Engineer: The target is a PAS fold-containing protein from Chitinophaga, possibly just one domain of it.

Target sequence: MDSKELFINGGETGQMMHIYQWKNNIIGTPDTWPPHLRTCVRIMLTSVQPMFIWWGEQFIHLYNDAFIPFAGKGHPAIMGRPAAEIWPDEWGRLSPVATAAVVENAGSFIKSSYFLLKKEEDTEELSYAFSYSPIIGPDNIVDGLLCVYNNYLNPIMGHRETLEVPVVENPEDVDLSTRLGK

Starting antibody Fv, numbered sequentially along each chain: VH: EVQLVESGGGLVQPGGSLRLSCAASGFTFDEYNMNWVRQAPGKGLEWVSYINNNGNRIYYADSVKGRFTISRDNAKNSLYLQMNSLRAEDTAVYYCAREPRYAFGVPNPDNRSYWGQGTLVTVSS VL: DIVMTQSPLSLPVTPGEPASISCRSSQSLQIFKSYNKLDWYLQKPGQSPQLLIYLGSNRASGVPDRFSGSGSGTDFTLKISRVEAEDVGVYYCMQSLNGGTFGQGTRLEIK

Structure prediction before any mutation:
């Protein structure tokens, strides 16, 4: 897929990514991006749901138009930046969950105010949640996360309750002796 | 100063129950994944259980599945291990251990791992 | 469960000489292309374990430069370039990709 087709009909953020100075970015130019990144970028840019990608070891942040309200004053500067630099105050809570999604090759869920939309004229704190899904390459190595807004946590005026986080126990554990009837 | 202090060990009969606690101080507890690790007298280390920083990812060793339950209370900076249906082979010193936190691509990540001094659990008739 | 196998289980070393400990996993421990969920610990006599190496090859804060970790996938090595008396203890590799598993331990002794 050539670079033009990758970003077509991707809105404002699609155009931003098209003209972005990728030569200076650690994830390289779009013509060098692997197929699984290109597919996820295409899904993200054409989605009407707030979405972002954290790519590579530095969790390079790519996002769509629907995410812009969550980025607030950080838009457009946060495009292509490491997540730890974008949310330095929240990274201590974000990093363990993002790393676990990568390590376990399993979906993860983060509820918190770390993507809190704060407008200068809006003093109320809102809590948002995103699901994190690993993006696996052909070598079965996770290379990034595809993240989608989860509306379980409905921001009602004055409501500050956080969503219950589902507990996942030993998701990949298989007892072959039991399953084989030993 | 980072400190992890285990408590709740003791002598218990087979089939009995015991609850271990680990009090954490000197760091932001809800930013760290935690483990229980045990060491039988004169033996090597055996990993027991893991819980991530927000409590939504939990793993157990096969030897303890269905009998042990790990939990944490981030408001109280505390880690717990509920041990039921105890067996003689569960006799060990139990350590509370903080997993190093990794921040890929960020200078000066927190790469220290801290372990408590351990609490002895003896399962004997 | 992922099986972790260490060798040797006993390692007598003359002070000042290098030492090498091998660790093999039953499954690849690779995450991202640069890292492996493989850690090395040292338990000195009478002490709780301490982290030496994390993510396959990264030295933990405060660990001397004479310790290094290498390897990828299923095969890993801890090297001590010049063994000192304070290095006596039991060395463990540990996978943390799926829950956790320690190797059997390697007892390093000064001869």
């Amino acid at each position: 897929m050539d670079s033009k087709e990758l970003f077509i009909n991707g809105g404002e953020t699609g155009q931003m990514m098209h003209i972005y100075q990728w030569k200076n970015n650690i994830i390289g130019t779009p013509d060098t991006w692997p197929p699984h990144l290109r597919t996820c970028v295409r899904i993200m840019l054409t989605s009407v749901q707030p979405m972002f990608i954290w790519w590579g070891e530095q969790f390079i942040h790519l996002y769509n138009d629907a995410f812009i309200p969550f980025a607030g004053k950080g838009h457009p500067a946060i495009m292509g930046r490491p997540a730890a630099e974008i949310w330095p105050d929240e990274w201590g809570r974000l990093s363990p969950v993002a790393t676990a999604a990568v390590v376990e090759n399993a979906g993860s869920f983060i509820k918190s105010s770390y993507f809190l939309l704060k407008k200068e004229e809006d003093t109320e704190e809102l809590s948002y949640a995103f699901s994190y899904s690993p993006i696996i390459g052909p070598d079965n190595i996770v290379d990034g996360l595809l993240c989608v807004y989860n509306n379980y946590l409905n921001p009602i005026m004055g409501h500050r309750e956080t969503l219950e986080v589902p507990v996942v126990e030993n998701p990949e554990d298989v007892d072959l002796s039991t399953r084989l009837g030993k | 100063e980072v400190q992890l202090v285990e408590s709740g060990g003791g002598l218990v009969q087979p089939g009995g129950s015991l609850r271990l606690s680990c009090a954490a101080s000197g760091f932001t507890f809800d930013e760290y994944n935690m483990n229980w690790v045990r060491q039988a007298p004169g033996k090597g280390l055996e990993w027991v259980s893991y819980i991530n920083n927000n409590g939504n990812r939990i793993y157990y060793a096969d030897s303890v599945k269905g009998r042990f339950t790990i939990s944490r209370d981030n408001a109280k900076n505390s880690l717990y291990l509920q041990m039921n249906s105890l067996r003689a082979e569960d006799t060990a010193v139990y350590y509370c251990a903080r997993e190093p936190r990794y921040a890929f691509g960020v200078p000066n990540p927190d790469n220290r791992s801290y372990w408590g001094q351990g609490t002895l659990v003896t399962v004997s008739s | 469960d992922i099986v972790m196998t260490q060798s040797p289980l006993s390692l007598p070393v003359t002070p000042g000489e290098p030492a090498s400990i091998s660790c093999r996993s039953s499954q690849s421990l690779q995450i991202f292309k640069s890292y492996n969920k493989l850690d090395w610990y040292l338990q000195k006599p009478g002490q709780s374990p301490q982290l030496l190496i994390y993510l396959g090859s990264n030295r933990a804060s405060g660990v001397p430069d004479r310790f290094s970790g290498s390897g990828s996938g299923t095969d890993f090595t801890l090297k001590i370039s010049r063994v000192e008396a304070e290095d006596v203890g039991v060395y463990y590799c540990m996978q943390s990709l799926n829950g956790g598993t320690f190797g059997q331990g390697t007892r390093l002794e000064i001869k």

Where does it sit?

Analyst: Its CDR-H3 and CDR-L1 loops meet the target's helical stretch around P96 and V103 and the loop carrying E57. CDR-H2 runs alongside target V168 to N170. All structures and binding effects here are computed, and however believable, none is measured.

Engineer: The first round is heavy N33S, in CDR-H1, where the asparagine grazes target P96.

Analyst: It ranks lower than the start. Serine makes no lasting contact, perhaps because it is too short.

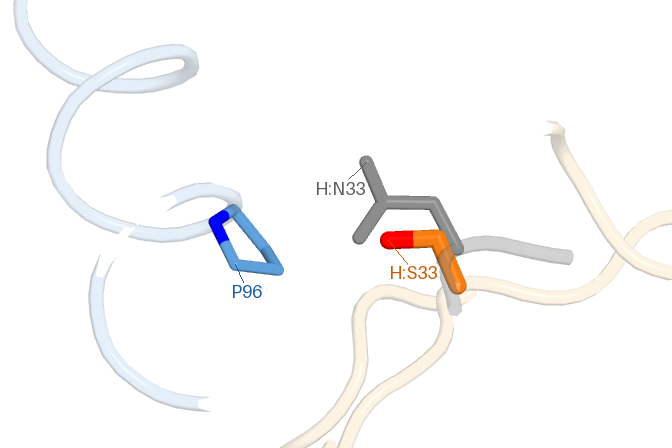
Heavy N33S near target P96, with the old side chain gray, the new one orange and target residues blue. Throughout, dashed lines are the polar contacts of just the one model drawn; some don't hold up in repeat predictions, and the text doesn't count them.

Engineer: What about heavy G55T? That CDR-H2 glycine just brushes target V167.

Analyst: The ranking is about level, so the start remains the incumbent. Threonine finds no steady partner, suggesting this position contributes little.

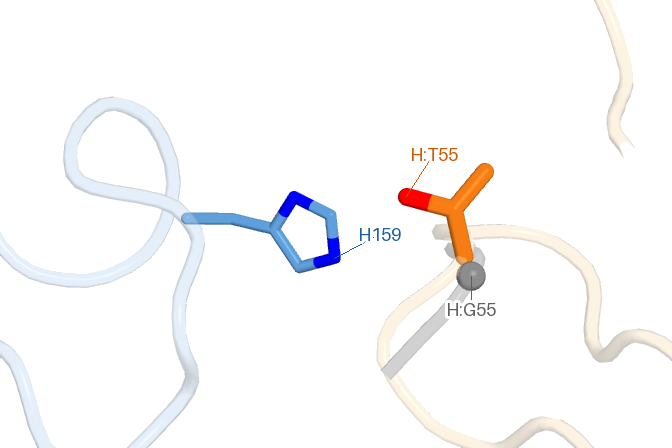
Heavy G55T, with target H159.

Engineer: Light Y35P replaces a CDR-L1 tyrosine that rests against target E57.

Analyst: That is predicted to be severely damaging. No reliable bound arrangement emerges. Proline removes the aromatic ring and restricts the backbone, and either could upset the loop.

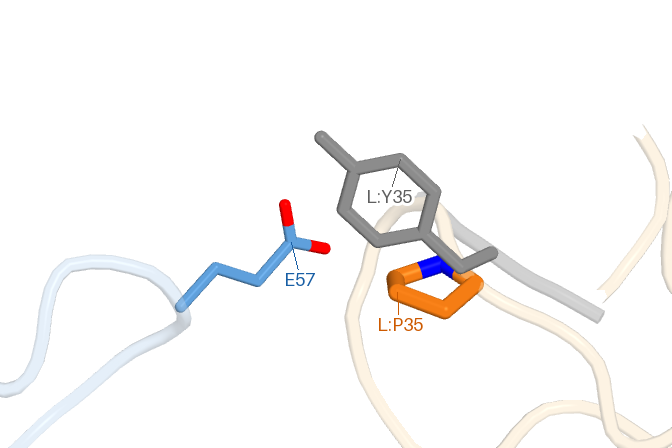
Light Y35P, with target E57.

Engineer: Next door, light S34 hydrogen-bonds to target E57. How does S34G fare?

Analyst: It ranks worse. The bond disappears, light Y35 leaves E57, and heavy R57 loses its salt bridge to target E104. New heavy-chain contacts apparently fail to compensate, so the hydroxyl may help position the loop.

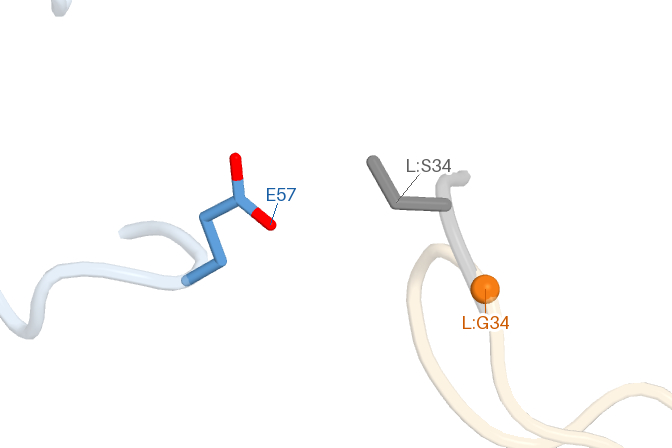
Light S34G, with target E57.

Engineer: And heavy D30S, in CDR-H1? The aspartate lightly touches target R93.

Analyst: Predicted binding is reduced. Serine has no consistent contact, and removing a negative charge near arginine may cost some attraction.

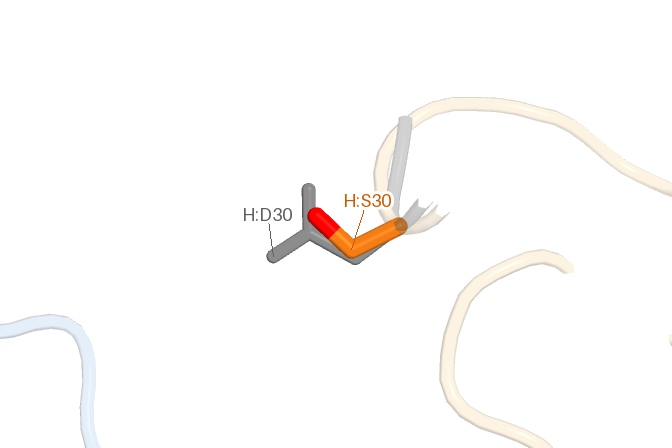
Heavy D30S, with the old binder laid onto the new pose and no target residue close enough to draw.

Engineer: In CDR-H3, heavy Y102 skims target S95 and T99. The replacement is Y102E.

Analyst: This ranks higher and becomes the incumbent. Glutamate settles against T99, and the heavy G105 backbone gains a hydrogen bond to target W91, though heavy F104 leaves target F59. Shedding the bulky ring may let the loop seat better.

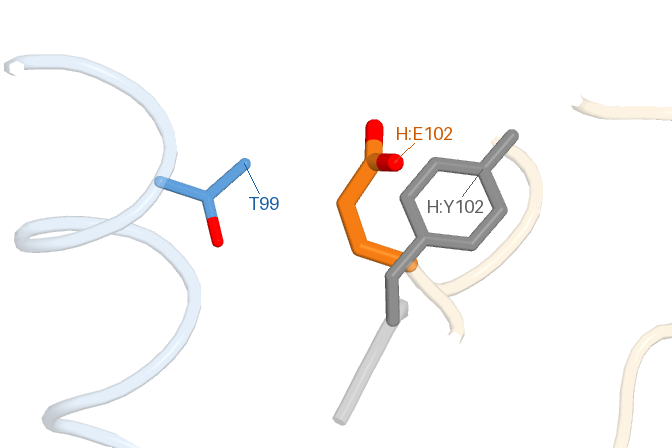
Heavy Y102E, with target T99.

Engineer: Light F32, in CDR-L1, lies against target G56, E57, F59, V102 and D143. What does F32M do?

Analyst: Predicted binding is essentially unchanged, and phenylalanine stays. Methionine keeps E57, F59 and V102. Heavy F104 and light I31 gain hydrophobic contacts, while heavy D30 and N53 lose target R93, so the changes may cancel.

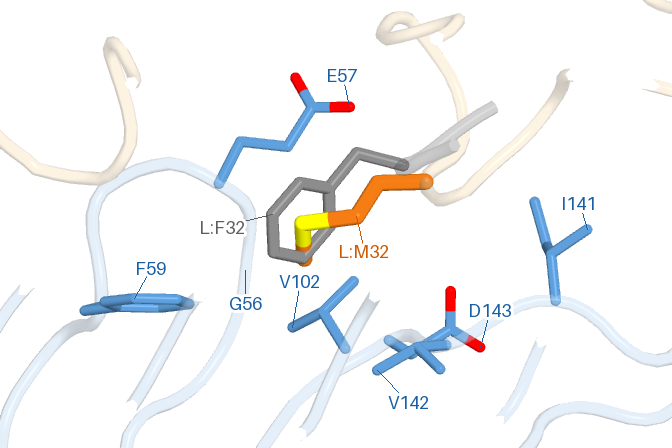
Light F32M, with target residues including E57, F59 and V102.

Engineer: Heavy G105N alters the CDR-H3 glycine whose backbone bonds to target W91.

Analyst: Predicted binding is improved, and the replacement joins Y102E in the incumbent. Asparagine preserves the bond and adds side-chain contact with W91. Heavy R101 and A103 close onto target P96, and A103 onto S95. That snugger fit seems to outweigh contacts lost at target G92 and R93.

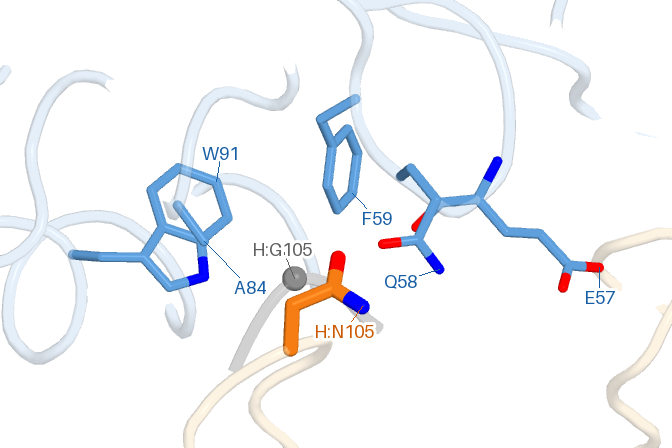
Heavy G105N, with target E57, Q58, F59, A84 and W91.

Engineer: How about heavy Y59F, in CDR-H2? The tyrosine leans on target N170 and P171.

Analyst: It is predicted to be tolerated, without gain, so tyrosine stays. Phenylalanine holds neither contact steadily, which suggests they matter little.

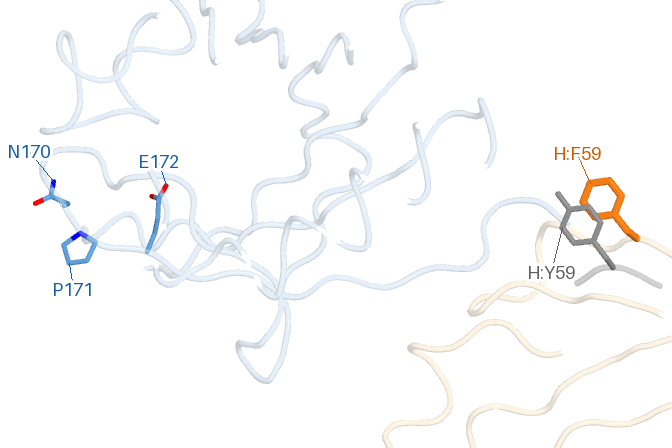
Heavy Y59F, with target N170, P171 and E172.

Engineer: Light F32M comes up again, now with heavy N105 present. Here the phenylalanine touches its earlier partners plus target V142.

Analyst: This time it ranks better and is carried forward. Methionine contacts E57, V102 and V142, and light I31 gains a backbone-to-backbone hydrogen bond with V142. A flexible side chain may allow that approach, but apparently only once CDR-H3 has changed.

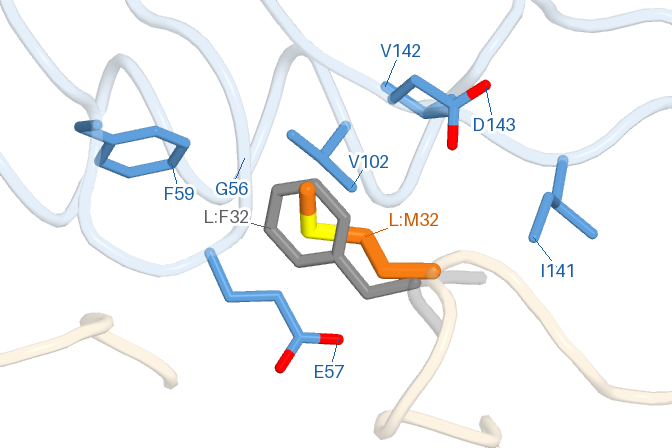
Light F32M, with target residues including E57, V102 and V142.

Engineer: Light S34 now bonds to target E57 through both backbone and side chain. What happens with S34M?

Analyst: The design ranks below the incumbent. Methionine keeps the backbone bond and touches E57, but cannot donate a side-chain hydrogen bond. As with glycine, the missing hydroxyl is the likely cost.

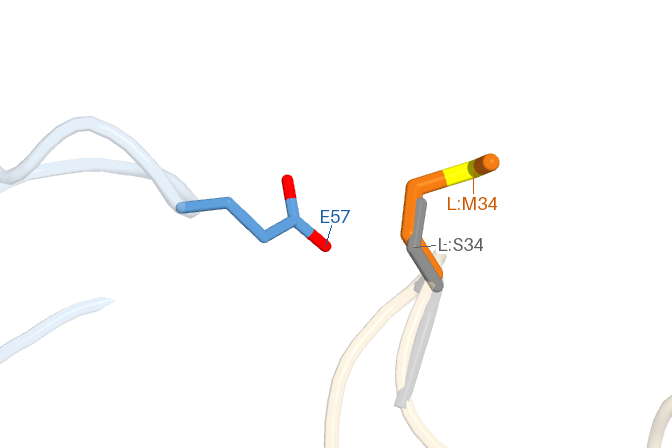
Light S34M, with target E57.

Engineer: Heavy V106I changes a CDR-H3 valine in faint contact with target W91 and S95.

Analyst: The ranking hardly moves, and valine is retained. Isoleucine sits more firmly against both, but extra contact alone brings no predicted benefit.

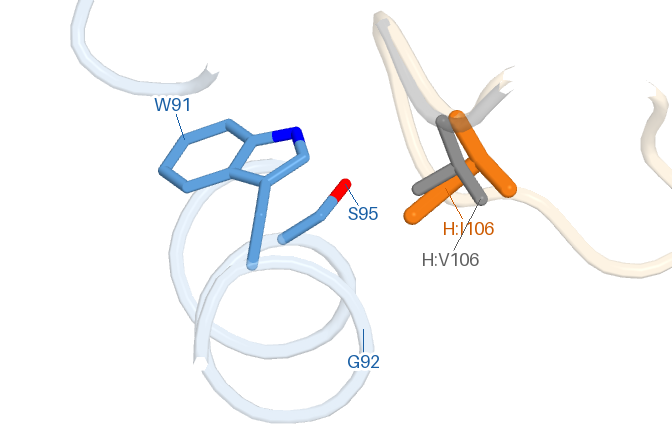
Heavy V106I, with target W91, G92 and S95.

Engineer: Heavy F104 nestles against target F59, T99 and V102, its backbone bonding to W91, S95 and T99. What of F104V?

Analyst: It is predicted to be damaging. Valine loses V102 and the W91 bond, and heavy N105 loses a hydrogen bond to the target's E57 backbone. The large ring probably fills this hydrophobic patch and steadies the loop.

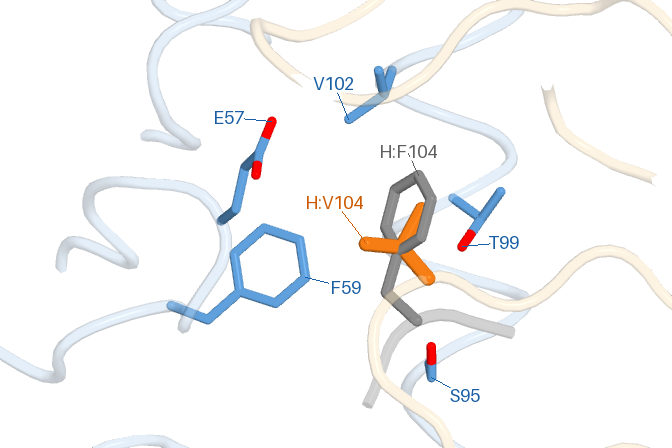
Heavy F104V, with target E57, F59, S95, T99 and V102.

Engineer: In the incumbent, heavy E102 only grazes target P96, T99 and V103. How does E102L compare?

Analyst: It ranks about the same, so glutamate remains. Leucine makes the same light contacts, while heavy A103 loses target S95. The negative charge looks dispensable.

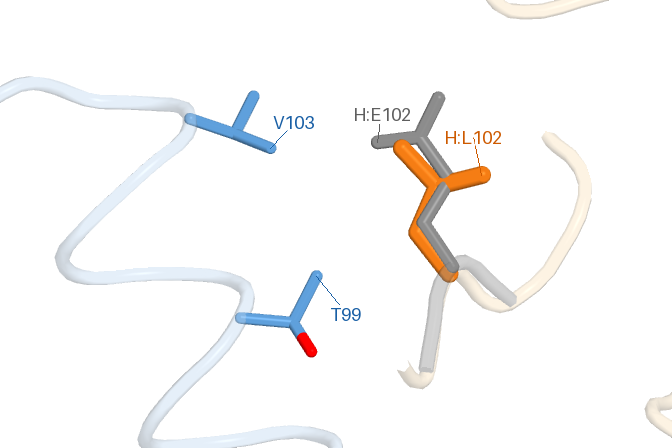
Heavy E102L, with target T99 and V103.

Engineer: And heavy E102R, replacing that same lightly engaged glutamate?

Analyst: It ranks lower, despite a backbone hydrogen bond to target T99. The contacts don't explain this. Together with tyrosine and leucine, it hints at a preference for medium size, though positive charge could also hurt.

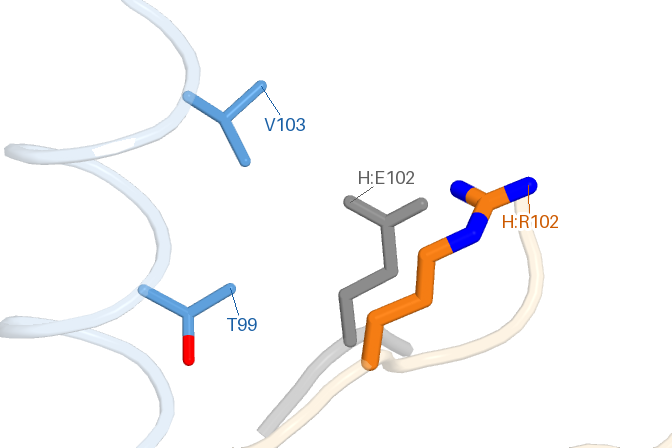
Heavy E102R, with target T99 and V103.

Engineer: Which design is best overall?

Analyst: The one carrying heavy Y102E, heavy G105N and light F32M. It ranks far higher than the start, and its interface is predicted with confidence.

Final sequences: VH: EVQLVESGGGLVQPGGSLRLSCAASGFTFDEYNMNWVRQAPGKGLEWVSYINNNGNRIYYADSVKGRFTISRDNAKNSLYLQMNSLRAEDTAVYYCAREPREAFNVPNPDNRSYWGQGTLVTVSS VL: DIVMTQSPLSLPVTPGEPASISCRSSQSLQIMKSYNKLDWYLQKPGQSPQLLIYLGSNRASGVPDRFSGSGSGTDFTLKISRVEAEDVGVYYCMQSLNGGTFGQGTRLEIK

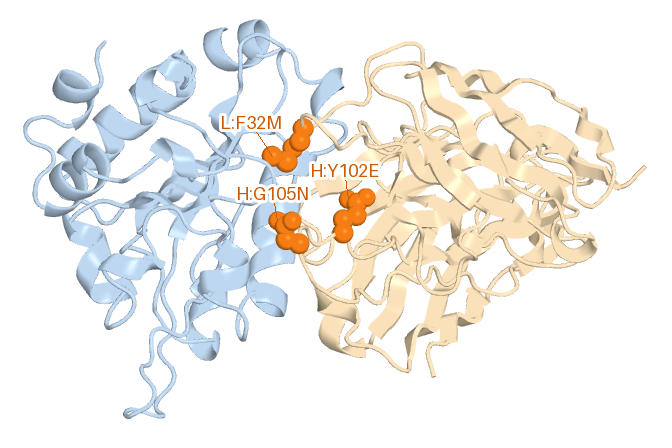
The whole final complex, target pale blue and binder pale orange, with side chains that differ from the start as orange spheres.

Engineer: So what does this target want from a binder?

Analyst: In CDR-H3, the predictions favor a large aromatic at heavy 104 against target F59, T99 and V102, asparagine at heavy 105 beside W91, and a medium-sized residue at heavy 102. In CDR-L1, they favor light S34's hydroxyl and Y35's ring at target E57, plus flexible methionine at light 32 once heavy N105 is present. Heavy N56, I58 and Y60 maintain backbone hydrogen bonds with target V168 and N170, though no round varies them.

The predictions argue against proline at light 35, glycine or methionine at light 34, valine at heavy 104, tyrosine or arginine at heavy 102, and serine at heavy 30 or 33.